# Editing a minibinder against a protein-tyrosine phosphatase

The target is a protein-tyrosine phosphatase from Microbacteriaceae.

Target sequence: MTIPSAPNLRDLGGIPTASGPVRHGRLFRSATLSSLSDADVAAIARLGQSDSATRSGSAKNGADRSGHEEPGLRAVYDLRTSAEAAAAPDRLPPGIALVPLDVLADSSLSVAATLGDLHSDPQGFAKTLEGGKAERLFEDTYRDLIRLPSALGAYRAFVLGLTDGDRAGAALFHCTTGKDRTGWAAALVLGLLGASEEHIYADYLRTNTDLLPALEPVIVQLGEQGIDRELLLPVLGVQASYLDAAFAQVREQFGSLERYARDGLGLSPQQLDELRVRLT

Starting binder: MESVYERIAKLDPKDRDMALILLEIIEFIVYQMARHGGDDGDDDDELINLAEKMIEFLQEILRKR

Predicted starting complex, target first:
């Protein structure tokens, strides 16, 4: 399943969990939806519909109840900042709920704000990073996905949205590249469903395959400016150590993923049960 | 004073997406520098040079209409 103008897009269906595999056609992740072609807008709307939906043949054994038409994509959870979303709005057909969930709203500093304040002087910005000042100016991004109040609120609202009966059908969640804020969202949901660490990390690292083709023009352009590909790969893609930092923050601050869900995200046992019922 | 995001919003869709991607890349350069802790002079020099080049690339994109 490929939607060319939505890179890093994939179905989480089929990933093994403690309650069985994730249901196909229910939960999708991607990069930004701001530049979808007309064809891809239509394809996005159909996510979760059966391609072999059986206009003619599948009702043979069907109890009428088993013949539910899959309604396609019903909700998009936009994990981008309000500034990112305002600069490049998602391009979606009508009838899909667009749910803004600004994970980083409470971040105290941003590179974009710093660049504006520094008059976009590359040498001046690079110089402010010297002598350990980067640590003082910018926080560890993956640990912030766990500890920021806006992140707790956004990931709570994301999980609760997935349990909402009024949004029956497929859901998609994304940020700009679909790698970090989206990567934690996926790891969180899979972890709550009881997927193994191996399967959680396999999905997380798949971004290195599913995103990099879309970034090849960036890689080529920067290579022409003398930047080695190997220096770029840690920042263009993901590494297991980044996700390790998020899980370490969960353990340090809450003790376990279960306690993070209950004490940090405020999710009840009933809400966690509903998540499992809907996605497995 | 116009923010980087206001400048990005004026770009064609392809360039808007690229500029937002470049901002995330610059953030991960800063993340890598923070992880190194400031005692690794050789690694800092490479990361500082990377940051400079990435900002130059972003500025090139922002000059487009």
């Amino acid at each position: 399943m490929t939607i060319p103008s939505a890179p890093n897009l994939r179905d989480l269906g089929g990933i093994p969990t403690a309650s069985g595999p994730v249901r196909h056609g229910r939960l999708f992740r991607s990069a930004t939806l701001s530049s979808l072609s007309d064809a891809d807008v239509a394809a996005i709307a159909r996510l979760g519909q059966s391609d072999s939906a059986t206009r003619s043949g599948s009702a043979k054994n069907g109890a009428d109840r088993s013949g539910h038409e899959e309604p396609g994509l019903r909700a998009v959870y936009d994990l981008r900042t309000s500034a990112e979303a305002a600069a490049a709005p998602d391009r979606l057909p009508p009838g899909i709920a667009l749910v803004p969930l600004d994970v980083l709203a409470d971040s105290s500093l941003s590179v974009a704000a710093t660049l504006g304040d520094l008059h976009s002087d590359p040498q001046g910005f690079a110089k402010t990073l010297e002598g350990g000042k980067a640590e003082r100016l910018f926080e560890d991004t993956y640990r912030d996905l766990i500890r920021l109040p806006s992140a707790l609120g956004a990931y709570r609202a994301f999980v609760l949205g997935l349990t909402d009966g009024d949004r029956a059908g497929a859901a998609l969640f994304h940020c700009t590249t679909g790698k970090d804020r989206t990567g934690w969202a996926a790891a969180l949901v899979l972890g709550l469903l009881g997927a193994s660490e191996e399967h959680i990390y396999a999905d997380y690292l798949r971004t290195n395959t599913d995103l990099l083709p879309a970034l090849e023009p960036v890689i080529v352009q920067l290579g022409e400016q003398g930047i080695d590909r190997e220096l770029l790969l840690p920042v263009l893609g993901v590494q297991a150590s980044y996700l390790d930092a998020a899980f370490a923050q969960v353990r340090e601050q809450f003790g376990s993923l279960e306690r993070y869900a209950r004490d940090g995200l405020g999710l009840s046992p009933q809400q966690l049960d509903e998540l499992r019922v809907r996605l497995t | 004073m116009e923010s980087v995001y206001e400048r990005i919003a004026k770009l064609d869709p392809k360039d808007r997406d690229m500029a937002l991607i470049l901002l995330e890349i610059i953030e991960f350069i800063v993340y890598q520098m923070a992880r190194h802790g400031g005692d690794d002079g050789d690694d800092d020099d490479e990361l500082i040079n990377l940051a400079e080049k990435m900002i130059e690339f972003l500025q090139e994109i922002l000059r487009k209409r």

All structures and binding effects here are computed rather than measured, so they may be mistaken.

## Round 1: D40S

Binder D40 sits in a loop and makes no lasting contact with the target. Does replacing it with uncharged serine matter?

Result: Predicted binding is about the same. Serine finds no steady partner either, which probably explains why. The starting binder remains the parent sequence, the base for further edits.

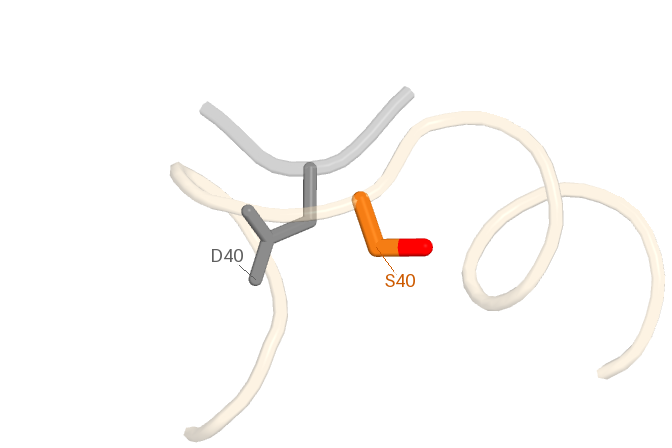
D40S, with the old side chain gray and the new one orange; target residues, otherwise blue, are too distant to appear. In every panel, a dashed line is a polar contact in that particular model; a bond that most other predictions lack is treated as absent in the text.

## Round 2: L23F

L23, in the binder's second helix, grazes target A112 and L115. What does a larger, aromatic side chain do here?

Result: The modelled interaction gets weaker. The ring rests against target V111 and L115, but binder I55 and Q59 lose touch with target P122. The added bulk may shift the neighbouring helix.

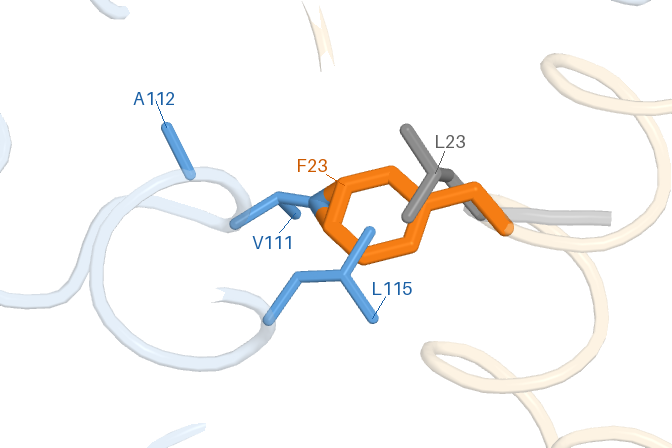
L23F beside target V111, A112 and L115.

## Round 3: L47F

In the binder's third helix, L47 only brushes target L231. How does phenylalanine fare in its place?

Result: There is little change in predicted binding. The ring skims target L231 and V235, apparently without finding a snug fit.

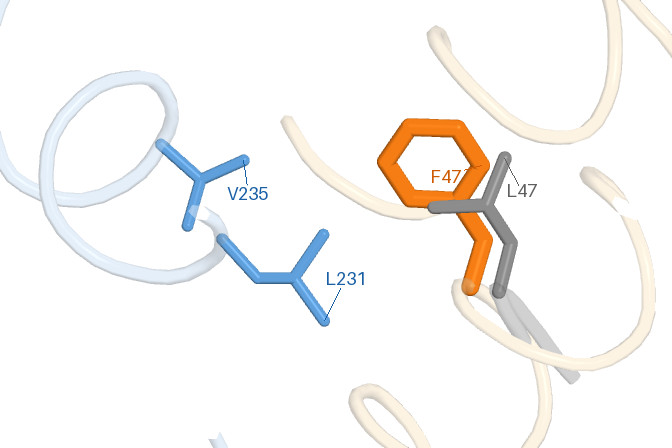
L47F with target L231 and V235.

## Round 4: L47T

What if the same leucine, with its faint contact to target L231, becomes a small, polar threonine?

Result: This is a better predicted binder, and it becomes the parent sequence. T47 hydrogen-bonds to the backbone of target G132 and A134 and nestles against A134. Its hydroxyl likely satisfies backbone groups exposed where a target loop enters a helix. Elsewhere, binder R16 gains a hydrogen bond to target S35.

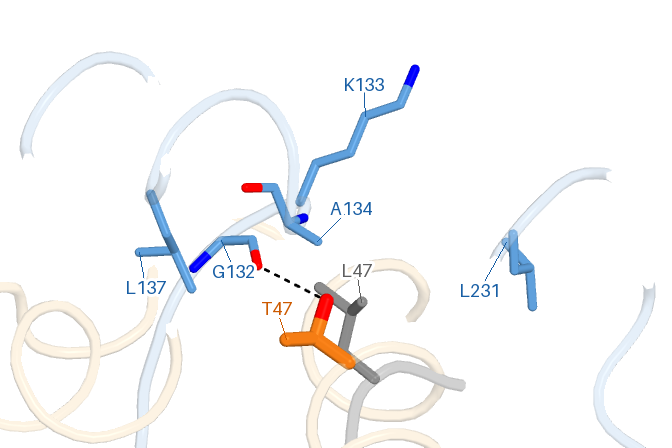
L47T among target G132, K133, A134, L137 and L231.

## Round 5: I48A

Next door, binder I48 leans on target A126. What happens when it is trimmed to alanine?

Result: The modelled interaction holds roughly steady. Alanine hardly reaches target A126, suggesting that this contact contributes little. The parent sequence keeps I48.

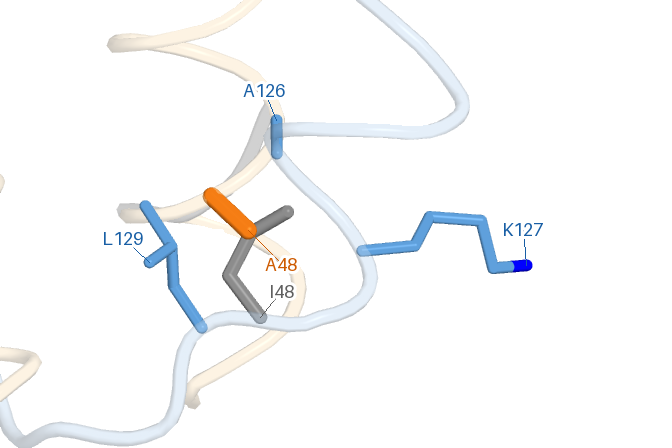
I48A near target A126, K127 and L129.

## Round 6: E27Q/T47V

Binder E27, in the second helix, lies against target V111, while T47 bonds to the backbone of target G132 and A134. What follows from removing both the charge and the hydroxyl?

Result: The pair makes a poorer predicted binder. Q27 touches target L109 and V111, and V47 meets target K133 and A134 without the backbone hydrogen bonds. Their loss is a plausible cause, though this round cannot separate the edits.

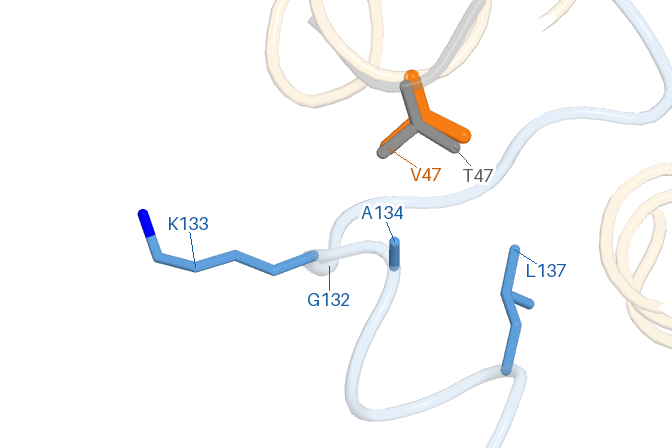
The T47V edit with target G132, K133, A134 and L137.

## Round 7: T47V

Valine resembles threonine in shape but has a methyl in place of the hydroxyl. With E27 retained, how does it compare with T47 and its bonds to the target backbone?

Result: Predicted binding weakens. Valine still contacts target K133 and A134, but its side chain cannot hydrogen-bond. Threonine's advantage therefore seems to come from its hydroxyl more than its small size.

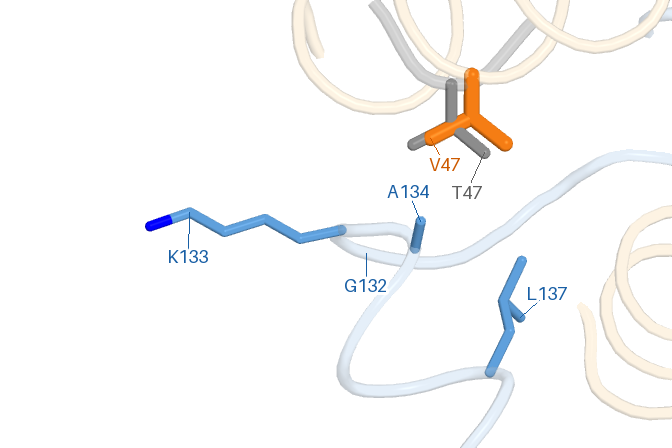
T47V beside target G132, K133, A134 and L137.

## Round 8: E27Q

And what does glutamine alone do in place of binder E27, the neighbour of target V111?

Result: The design is about as good a predicted binder as the parent sequence, which stays. Q27 shifts its contact to target L109. The charge looks dispensable, pointing to T47V as the source of the loss in round 6.

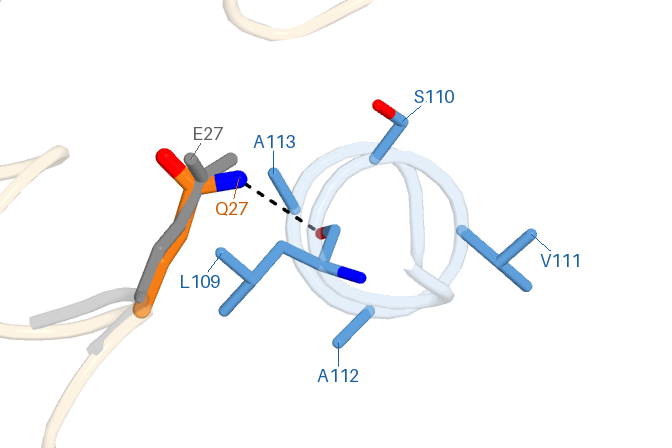
E27Q alongside target residues L109 through A113.

## Round 9: I25W/E56D

Binder I25, in the second helix, sits against target F138 and V235, and E56, in the third, hydrogen-bonds to target Q123. What comes of enlarging one and shortening the other?

Result: The modelled interaction becomes weaker. W25 reaches target L215, V218, V235 and L236 but leaves F138, while D56 has no steady partner. The bulky ring may fit poorly, or aspartate may be too short for target Q123; neither edit is tested alone.

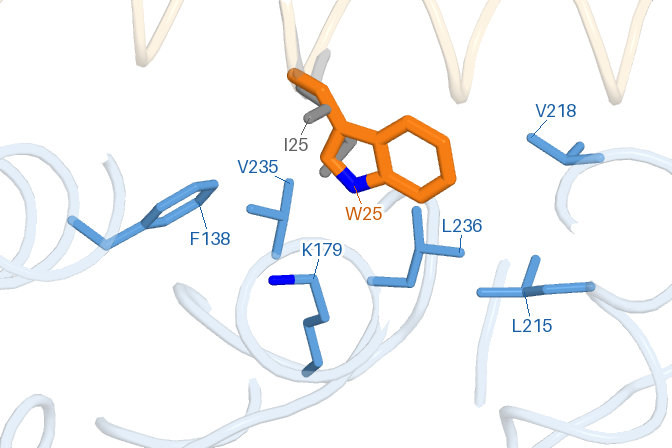
I25W amid target F138, K179, L215, V218, V235 and L236.

## Round 10: Q32N

Q32, in the binder's second helix, touches target L137 and D140 and hydrogen-bonds to T141 and D144. Does a shorter amide make a difference?

Result: Predicted binding stays level, and Q32 is retained. N32 keeps the bond to target T141 and exchanges the one to D144 for backbone bonds along F138 to T141. The trade appears to be even.

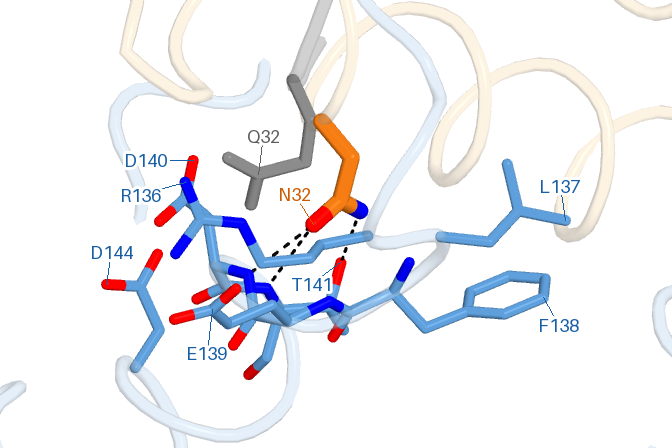
Q32N with target R136 through T141, and D144.

## Round 11: F28I/H36R

On the same helix, binder F28 contacts target L104, F138, T141 and D180, and H36 hydrogen-bonds to target D140. How do a smaller hydrophobic residue and a positive charge perform together?

Result: The modelled interaction gets stronger, and both edits join T47 in the parent sequence. I28 keeps contact with target F138 and T141, while R36 lies along target R136 and forms a salt bridge with D140. That charge pairing is an attractive explanation, but neither edit can be credited separately.

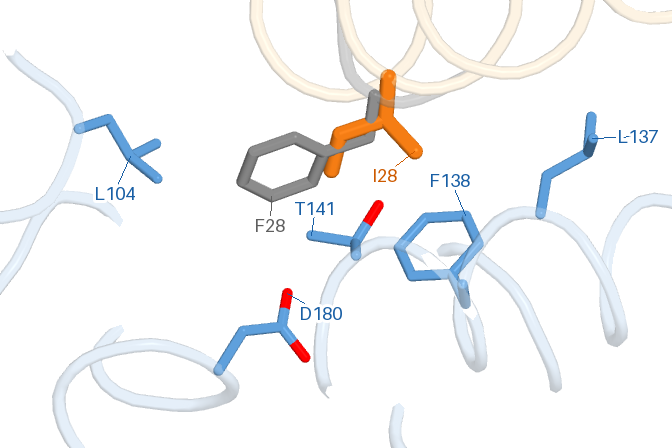
F28I with target L104, L137, F138, T141 and D180.

## Round 12: L20F/Q32N

Binder L20, in the second helix, lightly touches target E84, A87, A88 and T176, while Q32 still bonds to target T141 and D144. What does a ring at position 20 do alongside the shorter amide?

Result: This variant is a poorer predicted binder. F20 presses against target E84, A87 and A88, and N32 swaps target D144 for the backbone of L137. Binder Y5 loses target E84 and binder D17 loses its bond to target S34, so the ring may crowd its neighbours.

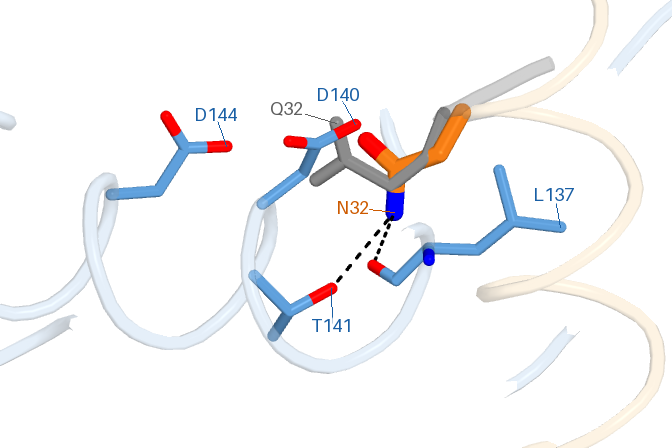
The Q32N edit near target L137, D140, T141 and D144.

## Round 13: R16V

Early in the second helix, binder R16 hydrogen-bonds to target S35 and the backbone of S34, and rests on A88. How does a short, nonpolar valine compare?

Result: Modelled binding is weaker. Valine only grazes target A87 and A88 and makes neither hydrogen bond. This serine-bearing loop probably calls for arginine's reach and polar tip.

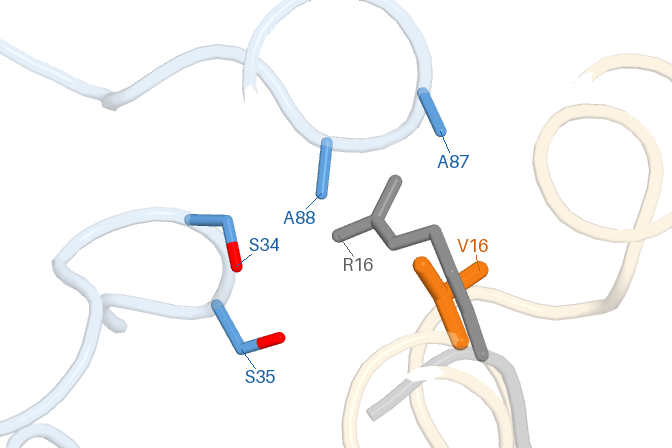
R16V facing target S34, S35, A87 and A88.

## Round 14: Q32N

With I28 and R36 now in the binder, what happens if Q32, partner of target T141 and D144, is shortened by itself?

Result: The predicted interaction is essentially unchanged. N32 bonds to target T141 and the backbone of L137, just as in round 12. That implicates L20F in the earlier loss, at least in that pairing.

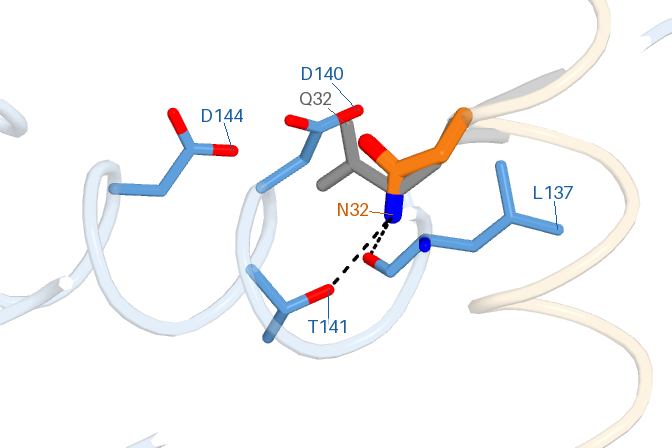
Q32N beside target L137, D140, T141 and D144.

## Round 15: E6Q/Q32N

E6, in the binder's first helix, has no stable target contact. Does neutralizing it matter when Q32, bonded to target T141 and D144, is also shortened?

Result: Predicted binding is much as before, so neither edit is kept. N32 repeats its bonds to target L137 and T141, and Q6 remains unengaged, presumably leaving it little influence.

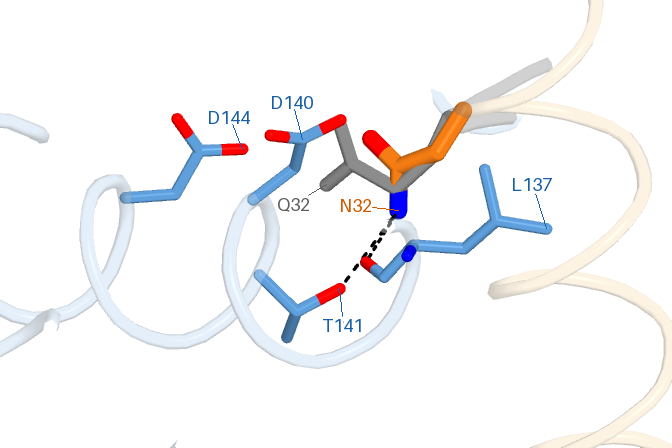
The Q32N edit with target L137, D140, T141 and D144.

## Round 16: F57W

Binder F57, in the third helix, covers target V218, Q221 and L222. What does tryptophan's larger ring change?

Result: The modelled interaction is comparable, and F57 stays. W57 covers the same residues, so its extra surface seems to go unused.

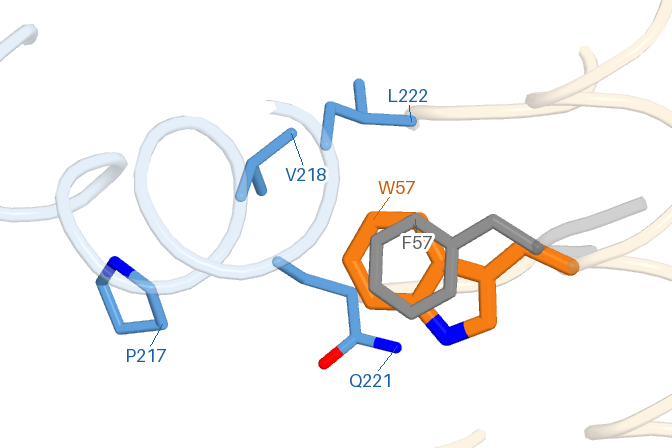
F57W against target P217, V218, Q221 and L222.

## Round 17: N49R

N49, also in the binder's third helix, just reaches target I227. How does a long arginine fare?

Result: Predicted binding hardly moves, and the edit is not carried forward. R49 lies against target I227 and hydrogen-bonds to the backbone of G226. These added contacts do not explain the flat outcome.

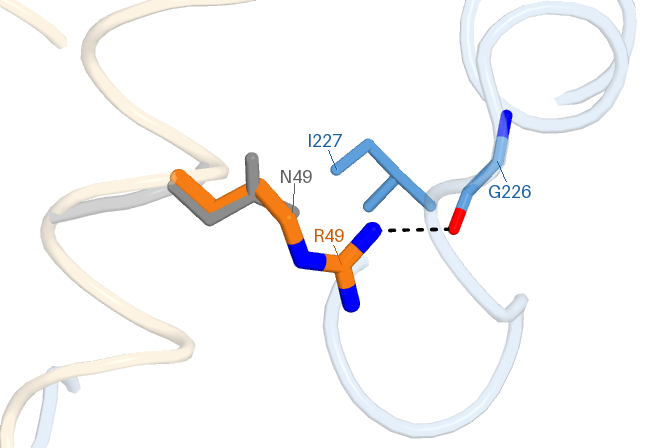
N49R near target G226 and I227.

## The resulting design: F28I/H36R/L47T

The best design is the parent sequence from round 11, a far better predicted binder than the start.

Final binder: MESVYERIAKLDPKDRDMALILLEIIEIIVYQMARRGGDDGDDDDETINLAEKMIEFLQEILRKR

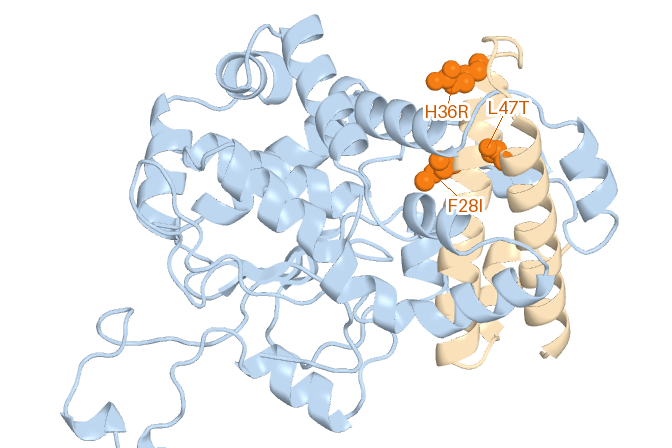
The final complex, with the target pale blue, the binder pale orange and the changed side chains as orange spheres.

## What this target wants from a binder

The predictions favor well-placed polar anchors. The clearest is a small hydroxyl-bearing residue at binder position 47, bonding to the backbone of target G132 and A134. Position 16 favors a long hydrogen-bond donor for target S34 and S35. Arginine at 36, facing target D140, is favored together with isoleucine at 28, while either amide serves at 32.

Between these anchors, the modelled interface is largely hydrophobic. Binder I25 and I28 meet target F138, binder V30 and I55 meet target F125, and either tested aromatic at 57 covers target V218 and L222.

The predictions argue against valine at 16 or 47 and phenylalanine at 23. Large rings at 20 and 25 are also suspect, although each appears only alongside another edit. Extra contact from a bigger side chain does not by itself bring stronger predicted binding.